Student: The target is a thioesterase from Ignavibacteriota: MINKEEKLITYSESIIVNTYDIDAAGHVNNIVNIRWIENLRNGIFDSIYPVQKMLENKLYPVVVSTEAKYKKQIKLNDKPVGIIELSGFHHGIYTFNITVKVENHIVFTAVQKCVVINLTENKMIAKYIKDYIY

The starting nanobody, numbered sequentially along its chain, is: QVQLVESGGGLVQAGGSLRLSCAASGSTSGINLMGWYRQAPGKERELVAAISRSGGLIYYADSVKGRFTISRDNAKNTVYLQMNSLKPEDTAVYYCAAIDTSTAQQYWGQGTQVTVSS

The two are predicted to dock like this:
């Protein structure tokens, strides 16, 4: 009778490489990938619970860890695609897997963990965001 | 190591206006959400307004909507709260707050007194 299969939550977007992302050697600075993860995370939250609606409820997402692996350098004329997946949720911690590809080759991967905090009490919330606000 | 310095508080008659400023200094590159809390004597501290770095995400408490406007100047690392149509109920110490969303570190200012006389 009651079997529920949860849909895989993913988000992807094309990434624009800007001239200000490029270091003196002509390659994307590794720190710039962290900014791209932030954009992907905001995008995937639209499928979980939009950040604007979180803020209306005095909630906001913050990062607790990022483990990044830089596989290939990225250049100005590359057209990267970023892919983010919600791979787990445990005691208020969202785990995201991130992959950036150029011409379908992986150039960057990361695992990022984040939590949602209550802005009034300055505490993380332990429930999945949809269950907390419900 | 972020320091927040508020200014612009004071005494004003009901119906009047004040503009609060909060300048952030130090290692500010991770600061995303900035905002204002207030606390009146004997009351719990409440979030009044907040604004993201891009300005695309904004919060106002119901009690101040339409009267208060939050804005920020990222070149100066400064957030502003324009408070119009002030009421005696707005009397409180106003605290600036900032969140580094990459480390979850919060920072607080020392507070500035706003007093609205009837």
């Amino acid at each position: 009778m009651i079997n529920k299969e949860e849909k895989l939550i993913t988000y992807s977007e094309s990434i624009i490489v800007n001239t200000y992302d490029i270091d003196a050697a002509g390659h994307v600075n590794n720190i710039v990938n962290i900014r791209w993860i932030e954009n992907l995370r905001n995008g995937i939250f639209d499928s979980i619970y939009p950040v604007q609606k979180m803020l209306e409820n005095k909630l906001y997402p913050v990062v607790v860890s990022t483990e990044a692996k830089y596989k290939k350098q990225i250049k100005l004329n590359d057209k990267p695609v970023g892919i983010i997946e919600l791979s787990g949720f445990h005691h208020g911690i969202y785990t995201f897997n991130i992959t950036v590809k150029v011409e379908n080759h992986i150039v960057f991967t990361a695992v990022q963990k984040c939590v949602v905090i209550n802005l009034t009490e300055n505490k993380m919330i332990a429930k999945y965001i949809k269950d907390y606000i419900y | 190591q972020v320091q927040l310095v508020e200014s612009g508080g004071g005494l004003v008659q009901a119906g009047g206006s004040l503009r609060l400023s909060c300048a952030a200094s130090g290692s500010t590159s991770g600061i995303n959400l900035m905002g204002w809390y207030r606390q009146a004597p004997g009351k719990e501290r409440e979030l009044v307004a907040a604004i993201s770095r891009s300005g695309g995400l904004i919060y106002y408490a119901d009690s101040v909507k339409g009267r208060f406007t939050i804005s920020r100047d990222n070149a100066k690392n400064t957030v502003y709260l324009q408070m119009n149509s002030l009421k005696p109920e707005d009397t409180a110490v106003y605290y600036c707050a900032a969140i580094d969303t990459s480390t979850a570190q919060q920072y607080w200012g020392q507070g500035t007194q706003v007093t609205v006389s009837s």

Tutor: All structures and outcomes here come from computation, and none has been measured experimentally.

Student: What does I58D+I99T+T103Q do? In CDR2, the backbone of I58 hydrogen-bonds to target Q52. In CDR3, I99 grazes target V62, I117 and L119, and T103 grazes V63.

Tutor: The variant is predicted to bind worse. The backbone bond survives and binder R53 gains a salt bridge with target E38, but T99 brushes only V62. Losing hydrophobic surface there may matter, though the mutations aren't separated.

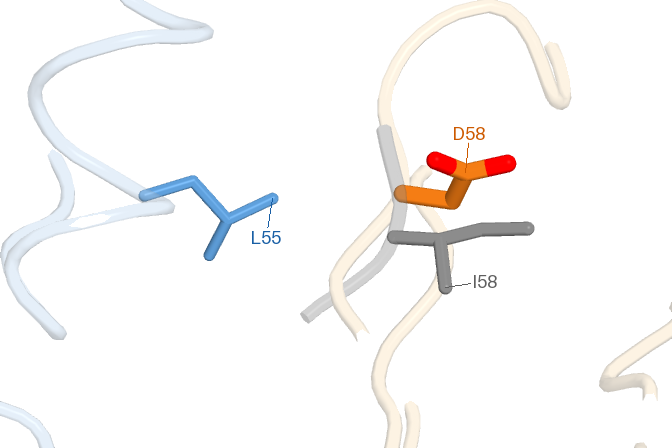
I58D beside target L55, with the old side chain gray, the new one orange and target residues blue. Throughout, dashed lines are the polar contacts of just the one model drawn; the text follows the consensus of the predictions, so the two can differ.

Student: And L33P+G56L+Y59E? L33 in CDR1 packs against target L55, Y60 and L119. In CDR2, G56 skims target Q52, while Y59 rests on L55, E56 and K58.

Tutor: This scores far below the parent sequence, with no reliable binding pose. Proline could distort CDR1 and glutamate could repel target E56, but neither can be singled out.

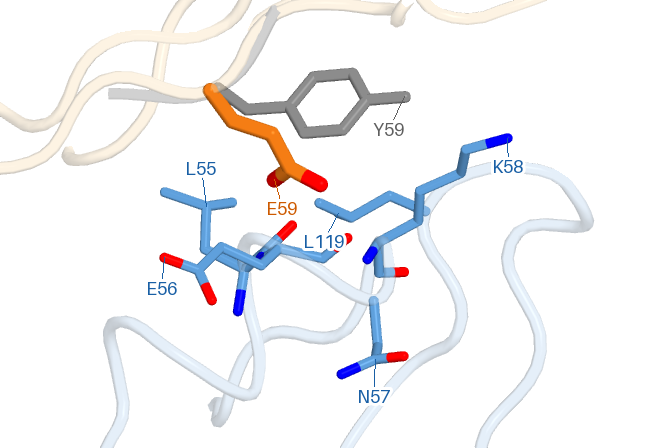
Y59E, overlaid on the parent's pose, near target L55, E56 and K58.

Student: What about L57A, in CDR2? The leucine lies against target V51, Q52 and Y60.

Tutor: It is predicted to bind better and becomes the parent sequence. Alanine only brushes target V51, Q52 and L55, but binder N32 now packs against target Y60, and binder R53 forms a salt bridge with E38. Removing the leucine may let the neighboring loops settle more favorably.

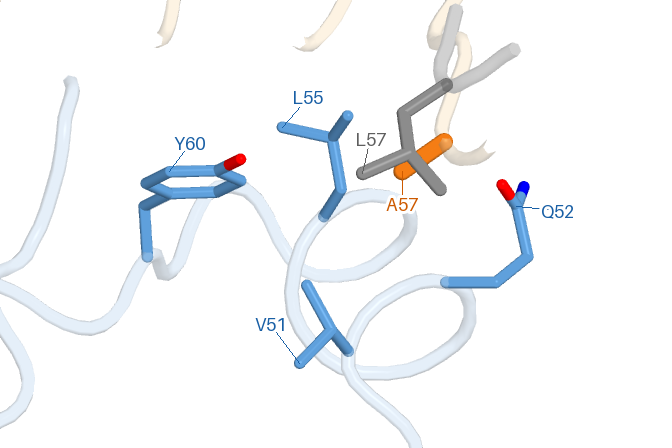
L57A with target V51, Q52, L55 and Y60.

Student: How does R53G fare? Besides pairing with target E38, this CDR2 arginine leans on target R35, despite their like charges.

Tutor: Predicted binding is worse. Glycine just grazes target Y60, although binder S52 now packs there. The arginine's packing and salt bridge apparently outweigh the repulsion, and glycine may also loosen the loop.

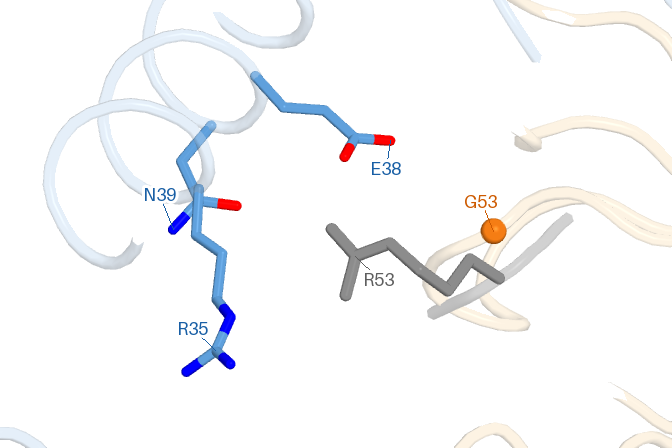
R53G near target R35, E38 and N39.

Student: Suppose L33R replaces the leucine against target L55, Y60 and L119?

Tutor: That falls far below the parent sequence, and the model finds no convincing pose. A long, charged side chain probably fits poorly in this hydrophobic patch.

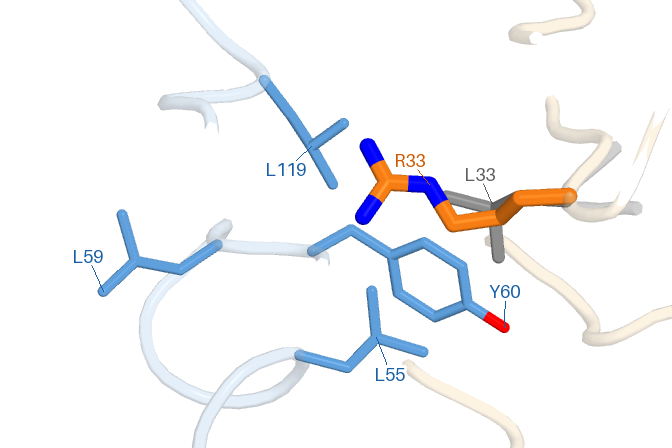
L33R, overlaid on the parent's pose, among target L55, Y60 and L119.

Student: What happens with S29F in CDR1? The serine's backbone hydrogen-bonds to target R35.

Tutor: This variant scores above the parent sequence and takes its place. The ring packs against target I31, I34 and R35, likely covering nonpolar helix surface that serine couldn't reach.

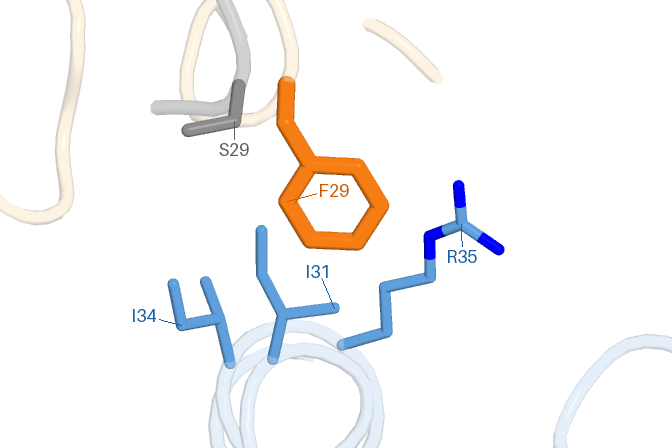
S29F with target I31, I34 and R35.

Student: And L33F, putting a ring where leucine meets target L55, Y60 and L119?

Tutor: It is predicted to bind far worse. Phenylalanine touches the same residues, while binder A57 loses its packing on target Q52. The ring may be too bulky and shift the neighboring loop, which suggests that shape matters here as well as hydrophobicity.

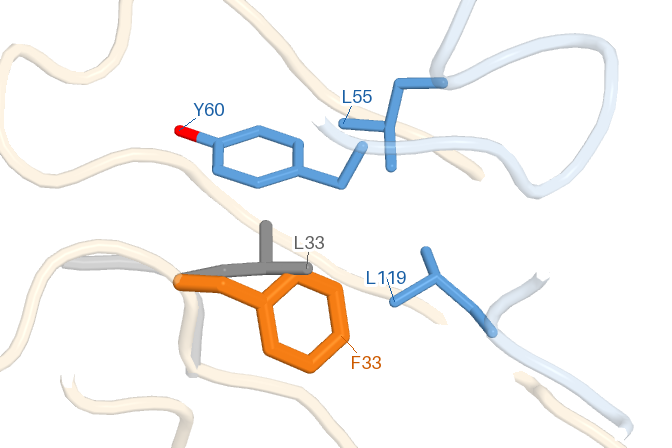
L33F with target L55, Y60 and L119.

Student: What of Y59K+S102N+T103I? Y59 lies along target L55, E56 and K58. In CDR3, S102 lightly touches target I34 and V63, and T103 brushes V63.

Tutor: The result is far below the parent sequence, without a dependable pose. Losing the tyrosine's broad surface is one plausible cause, but the CDR3 mutations could contribute.

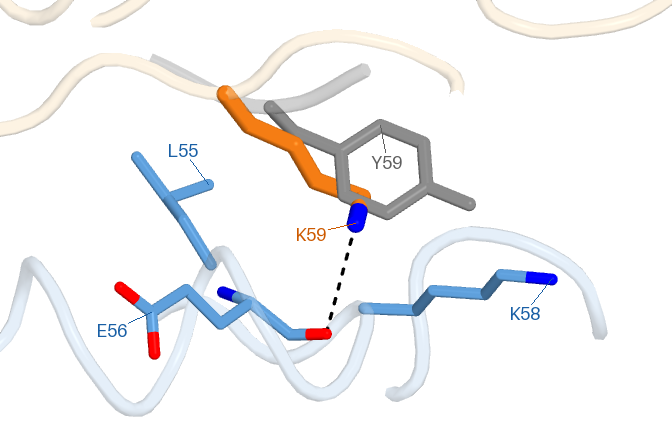
Y59K near target L55, E56 and K58.

Student: How about A57E+T101N+S102G? A57 packs on target Q52. T101 in CDR3 sits against target Y60 and V62 and shares a backbone hydrogen bond with V63, while S102 skims I34 and V63.

Tutor: Together they are predicted to bind better, giving a new parent sequence. E57 packs against target V51 and Q52. N101 rests on target V63 and hydrogen-bonds to its backbone, and G102 now makes the backbone-to-backbone bond. Binder I99 gains packing on target V62 as A104 loses it. Glycine's flexibility may help CDR3 fit this strand, but no single mutation can take the credit.

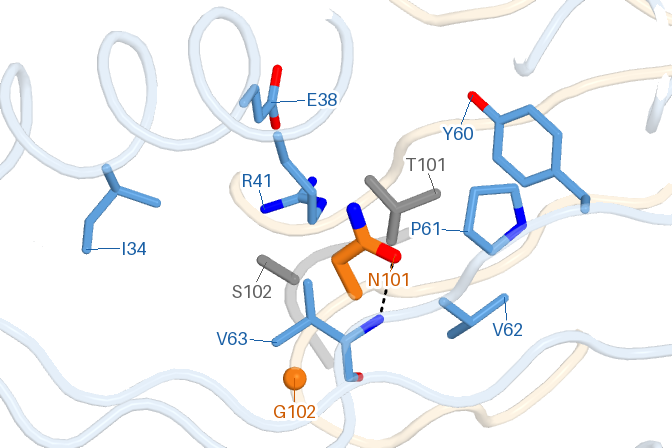
T101N+S102G near target Y60, P61, V62 and V63.

Student: Does Q106M change anything? This CDR3 glutamine rests against target N122.

Tutor: It scores level with the parent sequence, which stays. Methionine makes the same contact, so the amide seems dispensable.

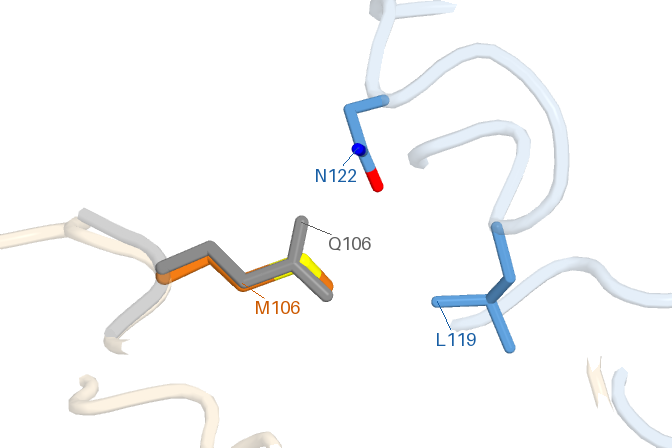
Q106M near target L119 and N122.

Student: And I99V, where the isoleucine packs against target V62 and I117?

Tutor: Predicted binding hardly changes, so isoleucine is kept. Valine still meets target V62 but no longer packs on I117, suggesting that the latter contact adds little.

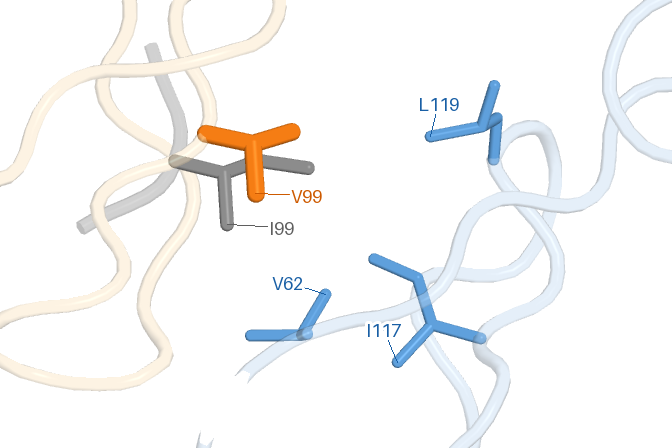
I99V with target V62, I117 and L119.

Student: What does L33N+S52N+G102A give? L33 contacts target L55, Y60 and L119, S52 in CDR2 grazes Y60, and G102 bonds to the backbone of V63.

Tutor: It is predicted to bind far worse, and its placement is uncertain. A polar residue at 33 probably suits the hydrophobic patch poorly, though the other mutations may also hurt.

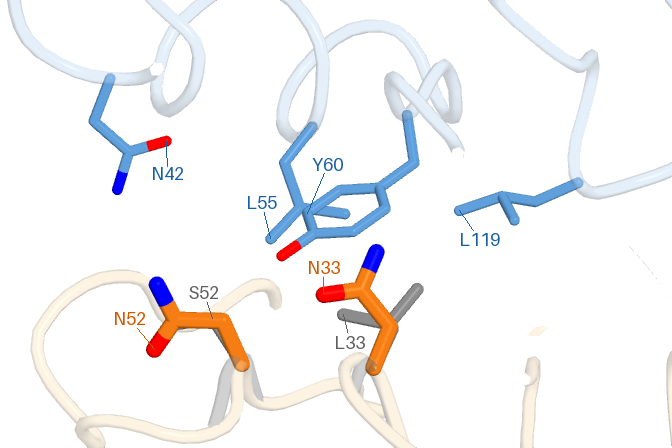
L33N+S52N, overlaid on the parent's pose, near target N42, L55, Y60 and L119.

Student: What about L33F on the current parent sequence, where leucine still meets target L55, Y60 and L119?

Tutor: Again it scores far below, this time with no trustworthy pose. The intervening mutations don't appear to have made room for the ring.

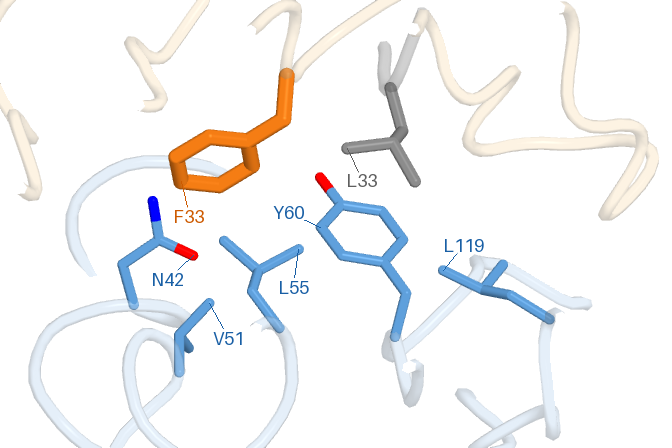
L33F among target V51, L55, Y60 and L119.

Student: How does E57Y+Y59R+G102I do? E57 touches target V51 and Q52, Y59 covers L55, E56 and K58, and G102 has its backbone bond with V63.

Tutor: Predicted binding is far worse, and no clear pose emerges. Bulk at 57 or 102 could crowd the interface, and the tyrosine at 59 is lost again, so the cause stays unresolved.

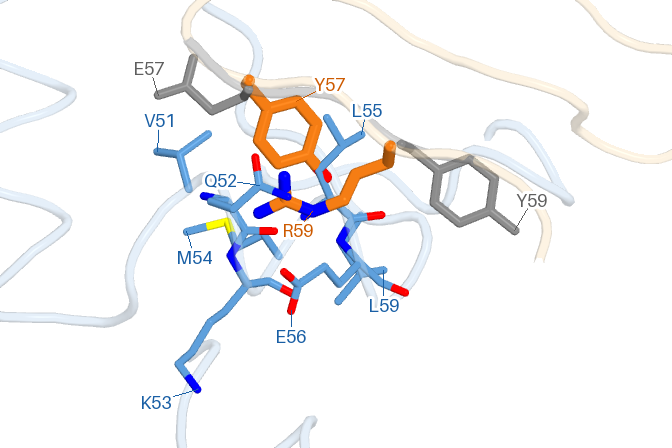
E57Y+Y59R, overlaid on the parent's pose, near target V51, Q52, L55 and E56.

Student: And I58T, at the residue whose backbone hydrogen-bonds to target Q52?

Tutor: The score is about the same, and the parent sequence stands. The bond persists, presumably because it doesn't involve the side chain, and binder Q106 gains a hydrogen bond to target N122 without evident benefit.

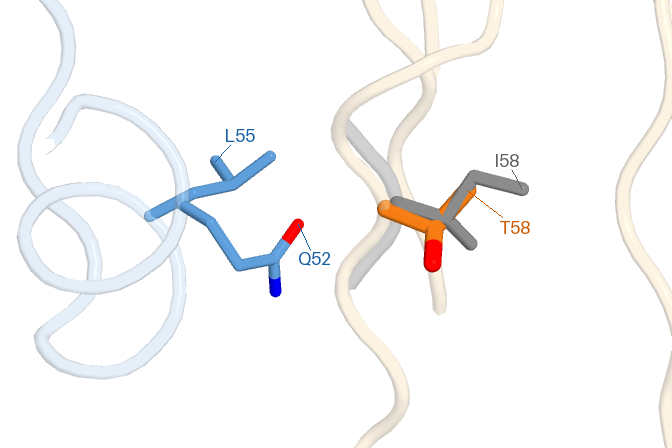
I58T near target Q52 and L55.

Student: Which design comes out best overall?

Tutor: The one carrying S29F+L57E+T101N+S102G, with position 57 changed by way of alanine. It is predicted to bind far better than the start, with a confidently modelled interface: QVQLVESGGGLVQAGGSLRLSCAASGSTFGINLMGWYRQAPGKERELVAAISRSGGEIYYADSVKGRFTISRDNAKNTVYLQMNSLKPEDTAVYYCAAIDNGTAQQYWGQGTQVTVSS

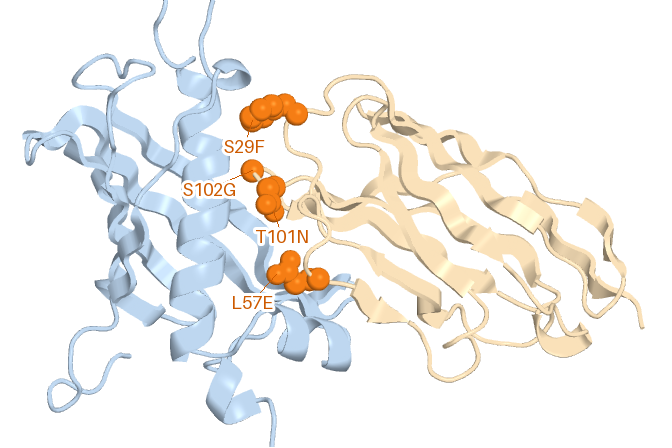
The final complex, with the target pale blue, the binder pale orange and side chains that differ from the start as orange spheres.

Student: What does this target want from a binder?

Tutor: The predictions favor leucine at binder position 33, against target L55, Y60 and L119, flanked by N32 on Y60 and framework Y37 and L47 on L119. They also favor an aromatic ring at 29 over target I31, I34 and R35, and arginine over glycine at 53.

Against the target's helix, binder position 57 does better with alanine than leucine and accommodates glutamate. Y59 looks worth keeping, though it was only ever changed alongside other residues. In CDR3, the favored design uses N101 and G102 to hydrogen-bond with the backbone of target V63. There is some freedom elsewhere, with threonine tolerated at 58, valine at 99 and methionine at 106.

Above all, the predictions argue against bulkier or charged residues at 33, and every variant that replaced that leucine scores far below its parent sequence.